Q: What is the target, and what are we starting from?

A: It is an HTH cro/C1-type domain-containing protein from unclassified Desulfobulbaceae, possibly just one domain of it. The binder is a 64-residue minibinder.

Q: The target sequence is: MNLQTINDINGKAEYVLIPVQVFEALKEQIEDELAGLEAWADQEEDFVNFDPADYVENPVALARIQAQVKQIDLARHMKVTQSYISKLEHADHVSDEAMQKISAALREMRRS

The starting binder is: RKVYRWRYGALSVLIIVIEKEDGTVIVIVIVFPDEDVSEDDFDFYLRDIIRVIRSFIRRLLRRR

This is the structural model for those sequences.
């Protein structure tokens, strides 16, 4: 299994790139703790469960991500453009009617 | 210091947050495919993961 580090370097000040030398030092210091990570995942660990509902504020984006449905697939199901879905997911406010349509569509897609 | 775990589709996401004494925050995100995932599906899920991580980091830096 390959370990990957994901960094968004598109100029957002919210991310810090870690030099490879620093990452390798951290890996060496905790290599035994990282070894058997799959085996440790079967045991209770001091992991904090990450819930995207605590961090994703847009309700359309949250519902789609929780349903694990691609934007393009949701758009096709609703017969709208992917751009329309993206616009809803970046809006400050989503009407109750739009949200209801999104929720219903996602529910229908999960039932297949 | 804190380690977060999130499962998204066929991917497991491990988020490691290190806060240094000078106020620097380092976020390391490791993505594991739990099963066979096509490159197209991996890229698609990755975009959603990055969006969620951006919101997480934004919240982390402002709420502290």
């Amino acid at each position: 299994m390959n370990l990957q580090t994901i960094n968004d370097i598109n100029g957002k000040a919210e991310y810090v790139l870690i030099p490879v030398q620093v990452f390798e030092a951290l890996k060496e210091q905790i290599e035994d703790e990282l070894a058997g990570l799959e085996a440790w995942a079967d045991q209770e660990e001091d992991f904090v469960n990450f819930d995207p509902a605590d961090y994703v504020e847009n309700p359309v984006a949250l519902a789609r991500i929780q349903a694990q449905v691609k934007q393009i697939d949701l758009a096709r199901h609703m017969k709208v453009t992917q751009s329309y879905i993206s616009k809803l997911e970046h809006a400050d406010h989503v009407s109750d009617e739009a949200m209801q349509k999104i929720s219903a569509a996602l529910r229908e897609m999960r039932r297949s | 210091r804190k380690v977060y775990r999130w499962r998204y589709g066929a991917l497991s996401v491990l988020i490691i947050v290190i806060e240094k004494e000078d106020g620097t925050v380092i976020v390391i995100v490791i993505v594991f495919p739990d099963e066979d995932v096509s490159e197209d599906d991996f890229d698609f899920y990755l975009r959603d993961i990055i969006r969620v991580i951006r919101s997480f980091i934004r919240r982390l830096l402002r709420r502290r």

Where do they meet?

A: The binder's first strand pairs with the target backbone at Val48 and Phe50. Its helix lies against the target's Phe50, Tyr55 and Val56, and near the charged Arg64, Lys70 and Glu89. All structures, and all gains, losses and ties, are computed rather than measured. Each round makes replacements in the template, the best binder so far.

Q: What does Arg51→Lys do in the first round?

A: It is predicted to be harmless, and the template stays. This helix position keeps its salt bridge to the target's Glu89, and still sits near the like-charged Arg64. The pose shifts and a backbone hydrogen bond to Glu89 goes, so the positive charge may be what counts.

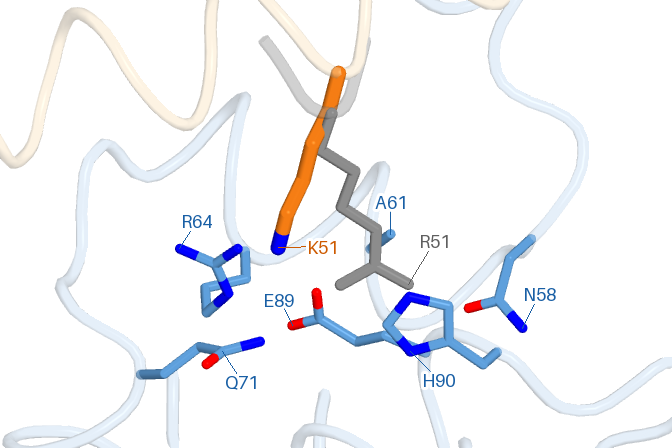
Arg51→Lys near the target's Arg64 and Glu89, with the old side chain gray, the new one orange and target residues blue. Only one of the repeated predictions is pictured each time, with dashes for its possible hydrogen bonds; some don't hold up in repeat predictions, and the text doesn't count them.

Q: Next, Arg5→Leu with Tyr45→Phe?

A: Predicted binding is stronger, and this becomes the template. Leu5, in the first strand, keeps the backbone pairing and the contact with the target's Phe47, a ring that may prefer a nonpolar neighbor. In the helix, Tyr45 had no steady contact and Phe45 only grazes the target's Gln68. The pose shifts, and neither replacement can be credited alone.

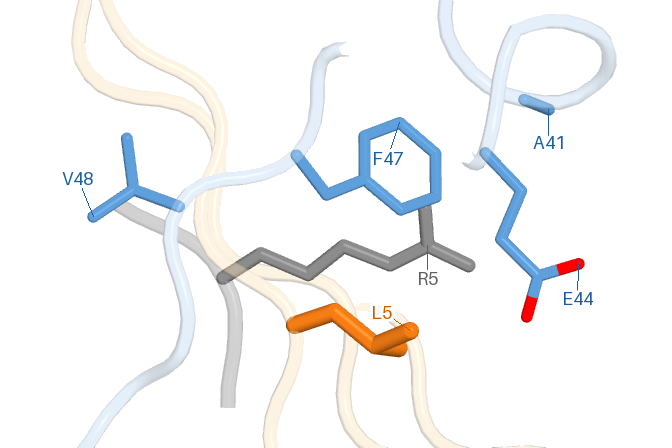
Arg5→Leu beside the target's Phe47 and Val48.

Q: And Val3→Met with Val52→Phe?

A: The pair is far inferior by the score and is dropped. Val3, in the first strand, rested against the target's Trp40 and Phe47, and Val52, in the helix, against Phe50. Now the model cannot place the binder reliably. Crowding by larger side chains is a possible cause.

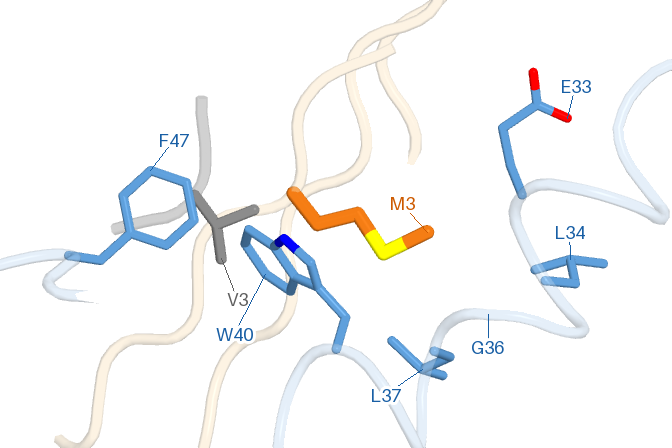
Val3→Met with the target's Leu37, Trp40 and Phe47.

Q: What about Val27→Ile?

A: Predicted binding is about the same, so Val27 stays. Either residue in the third strand touches the target's Tyr15. Elsewhere, Leu5 loses its backbone hydrogen bonds while Gly9 gains one to the target's Gln68.

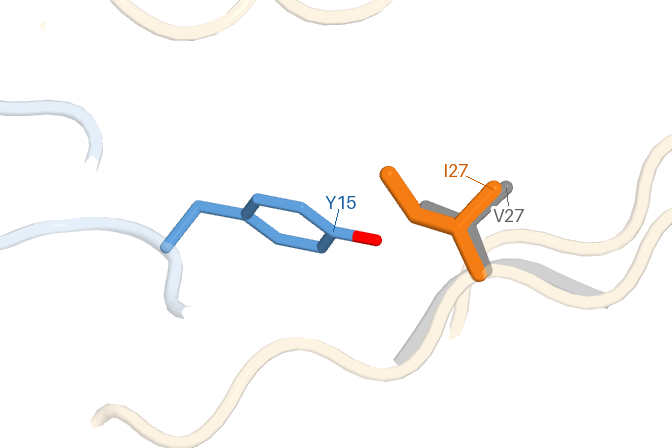
Val27→Ile by the target's Tyr15, with the old binder laid onto the new pose.

Q: How does Arg47→Met fare?

A: It is expected neither to help nor to hurt, and is not kept. Neither side chain at this helix position makes lasting contact with the target.

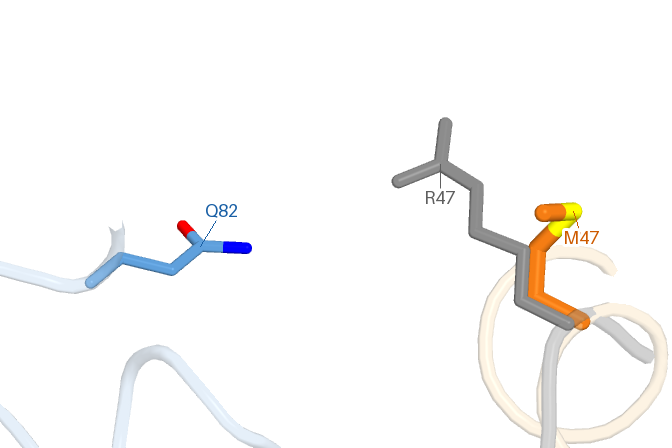
Arg47→Met with the target's Gln82.

Q: Then Ser55→Leu?

A: This binder is more likely to bind, by the model, and becomes the template. Ser55, in the helix, touched the target's Tyr55 and hydrogen-bonded to its backbone. Leucine gives up that bond but reaches both Tyr55 and Val56, suggesting that covering this nonpolar patch is worth more.

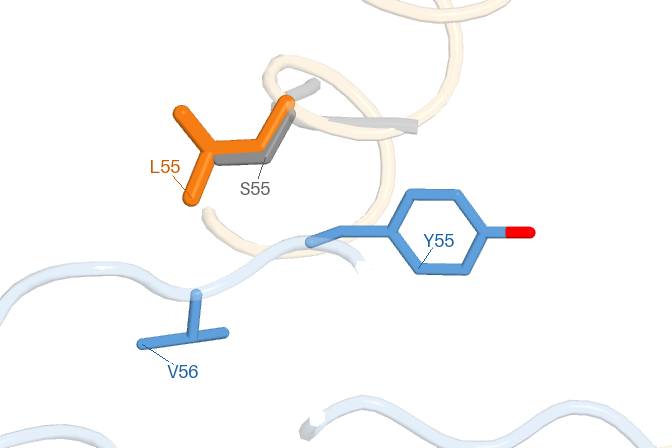
Ser55→Leu against the target's Tyr55 and Val56.

Q: What happens with Leu14→Arg and Phe44→Asp?

A: Together they are predicted to be helpful, and both enter the template. Phe44, in the helix, lay against the target's Lys70 and Ile72. Aspartate lets go of Ile72 but forms a salt bridge with Lys70. In the second strand, position 14 loses its contact with the target's Phe47. The new charge pair is a plausible cause, though it is not tested alone.

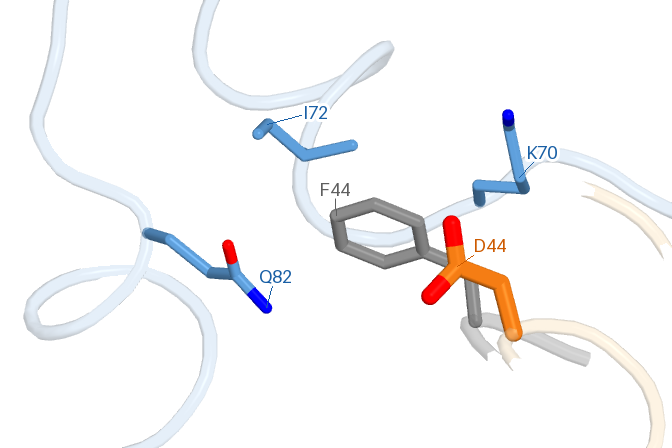
Phe44→Asp near the target's Lys70 and Ile72.

Q: And Asp40→Glu with Arg59→Lys?

A: They come out level by the score, leaving the template unchanged. Both lie in the helix, where position 40 has no steady partner. Lys59 does what arginine did, resting on the target's Tyr55 and hydrogen-bonding to the backbone of Asp54.

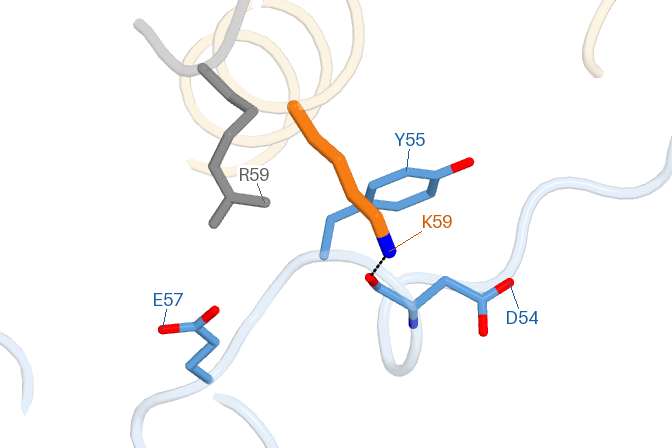
Arg59→Lys beside the target's Asp54 and Tyr55.

Q: What of Asp40→Glu alone?

A: It is predicted to be harmless but is not adopted. The longer side chain keeps the same charge and still finds nothing on the target to hold.

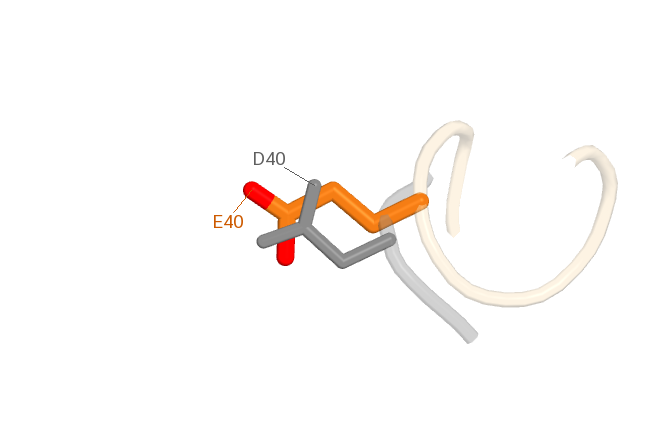
Asp40→Glu, with no target residue close enough to draw.

Q: Next, Arg1→Tyr with Val3→Met?

A: Predicted binding is weaker, so both are discarded. At the binder's tip, Arg1 only brushed the target's Trp40, whereas tyrosine meets Leu37. Met3 adds Trp40 to valine's contact with Phe47, and the pose shifts. The added contacts do not explain the loss.

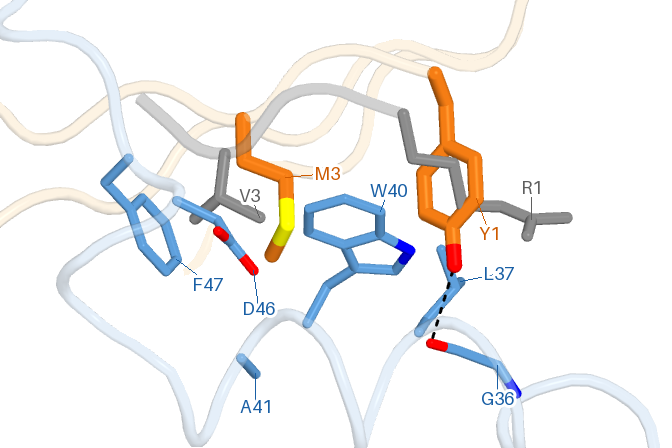
Arg1→Tyr and Val3→Met near the target's Leu37, Trp40 and Phe47.

Q: How about Val3→Gly with Val52→Ala?

A: These are expected to hurt, and the template keeps both valines. Gly3 still pairs with the backbone of the target's Val48 but has no side chain for Phe47. Ala52 touches the target's Phe50 but no longer Val56. Lost packing may be responsible, and glycine also tends to destabilize strands.

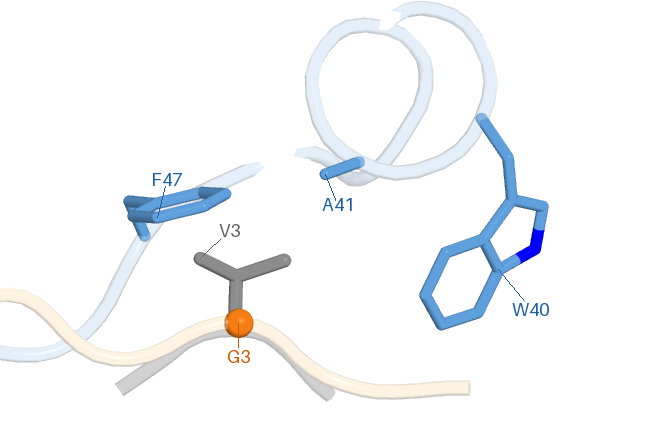
Val3→Gly by the target's Trp40 and Phe47.

Q: And Phe45→Tyr with Val52→Phe?

A: The result is much less likely to bind, by the model, and is set aside. Position 45 touches the target's Lys70 either way. Phe52 leaves the target's Phe50, keeps Val56 and reaches Ala61 and Ile65, while the pose shifts and the binder's Trp6 loses the target's Pro52. Both rounds with Phe52 fall sharply, suggesting the ring is too bulky here, though it never appears alone.

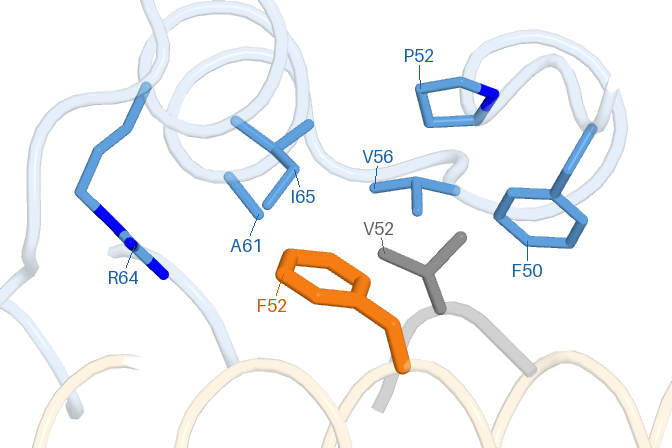
Val52→Phe among the target's Phe50, Val56, Ala61 and Ile65.

Q: What do Val3→Trp and Ala10→Thr do?

A: The pair is predicted to be harmful and is not kept. Trp3 spreads beyond the target's Phe47 to Leu37 and Trp40, but the pose shifts, and the binder's Ile18 and Val52 lose the target's Leu37 and Val56, respectively. Loop position 10 has no steady contact before or after. The large ring may gain its contacts at the expense of others.

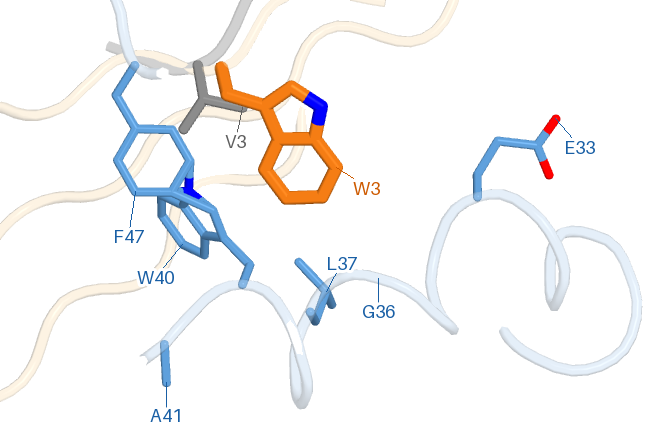
Val3→Trp with the target's Leu37, Trp40 and Phe47.

Q: Then Arg1→Ser with Gly9→Ala?

A: This design is superior by the score and becomes the template. Ser1 gives up arginine's faint contact with the target's Trp40. Ala9 keeps glycine's backbone hydrogen bond to the target's Gln68. The contacts do not account for the gain; alanine might stiffen the loop, but either replacement could be responsible.

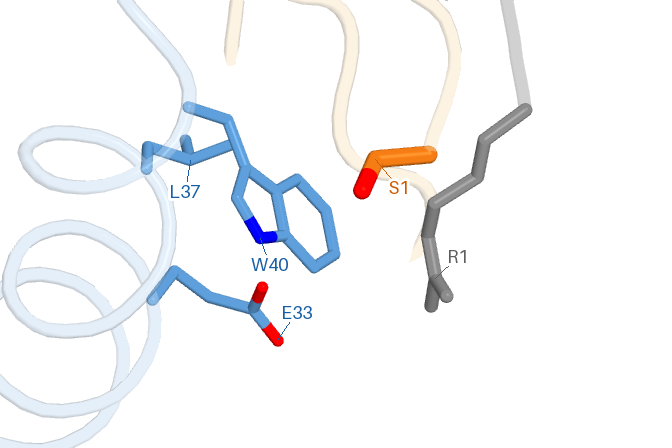
Arg1→Ser near the target's Glu33, Leu37 and Trp40.

Q: What about Ser12→Asp with Asp36→Gly?

A: Predicted binding is essentially unchanged, and neither is retained. The pose shifts, but these positions, in the second strand and a loop, have no steady hold on the target before or after.

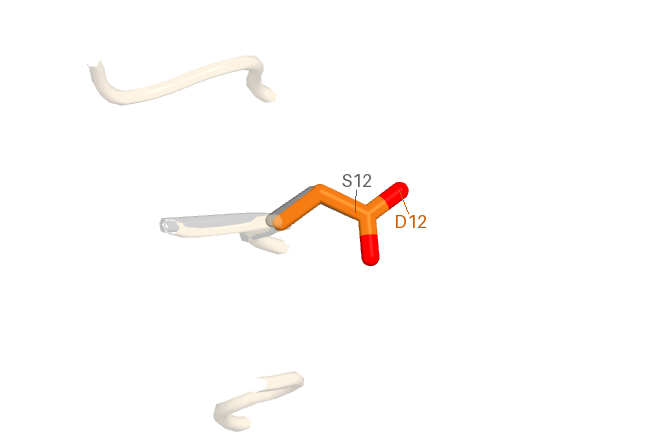
Ser12→Asp, with no target residue near enough to show.

Q: And Asp40→Glu on this template?

A: Again it is neutral by the score, and Asp40 stays. Neither acid engages the target.

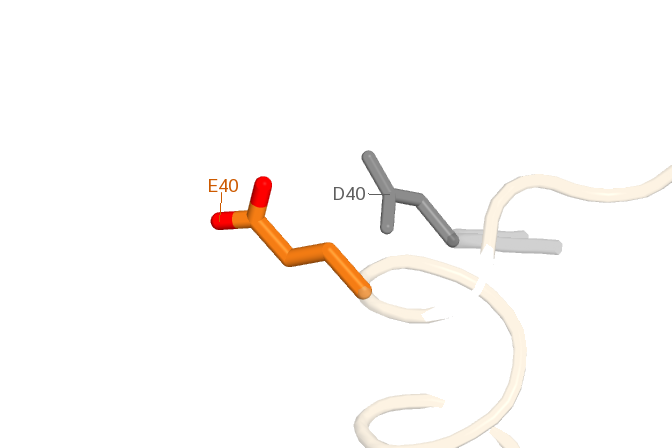
Asp40→Glu, with no target residue within drawing range.

Q: How do Lys20→Tyr and Phe56→Trp fare?

A: Predicted binding is far weaker, and the template stands. Position 20, in the second strand, has no steady target contact with either residue. In the helix, Trp56 touches the target's Phe50 and Tyr55, just as phenylalanine did. The contacts leave the drop unexplained; the larger ring may fit poorly, but Tyr20 cannot be ruled out.

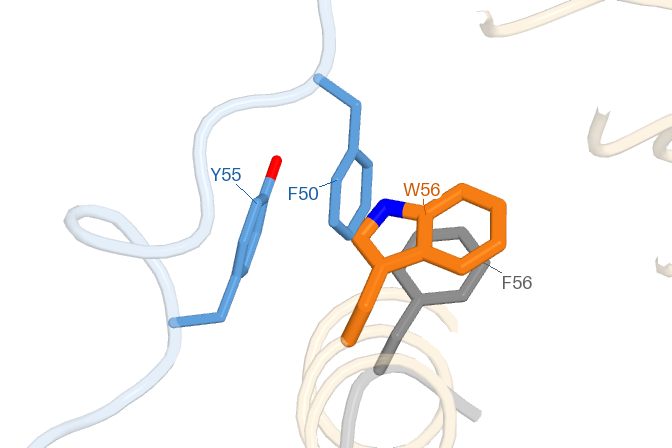
Phe56→Trp against the target's Phe50 and Tyr55.

Q: Which design is best overall?

A: The template carrying Arg1→Ser, Arg5→Leu, Gly9→Ala, Leu14→Arg, Phe44→Asp, Tyr45→Phe and Ser55→Leu. It is far superior to the start by the score, and its predicted interface is confident.

Its sequence is: SKVYLWRYAALSVRIIVIEKEDGTVIVIVIVFPDEDVSEDDFDDFLRDIIRVIRLFIRRLLRRR

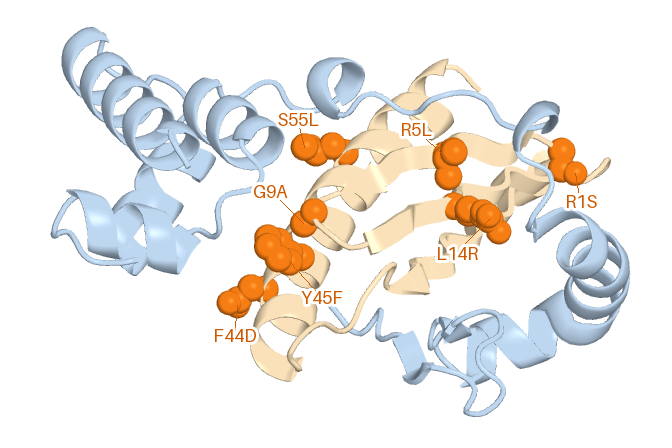
The final complex, with the target pale blue, the binder pale orange and side chains that differ from the start as orange spheres.

Q: So what does this target want from a binder?

A: The predictions favor a strand paired with the target's Val48 and Phe50, with the binder's Val3 and Leu5 against the target's Phe47. Around the target's Phe50 they favor nonpolar and aromatic side chains: the binder's Tyr4, Trp6, Ile15, Val52 and Phe56. Leucine at binder position 55, covering the target's Tyr55 and Val56, is the one gain traced to a single replacement.

Complementary charges complete the modelled interface. The binder's Asp41 and Asp44 meet the target's Lys70, Asp48 meets Arg64, Arg51 meets Glu89, and in the final complex Arg14 meets Asp42. Lysine also serves at binder positions 51 and 59.

The predictions argue against resizing the binder's Val3 or Val52, and especially against phenylalanine at 52 or the Tyr20 and Trp56 combination, although all that evidence comes from paired replacements. Extra bulk is to be avoided where it displaces existing contacts.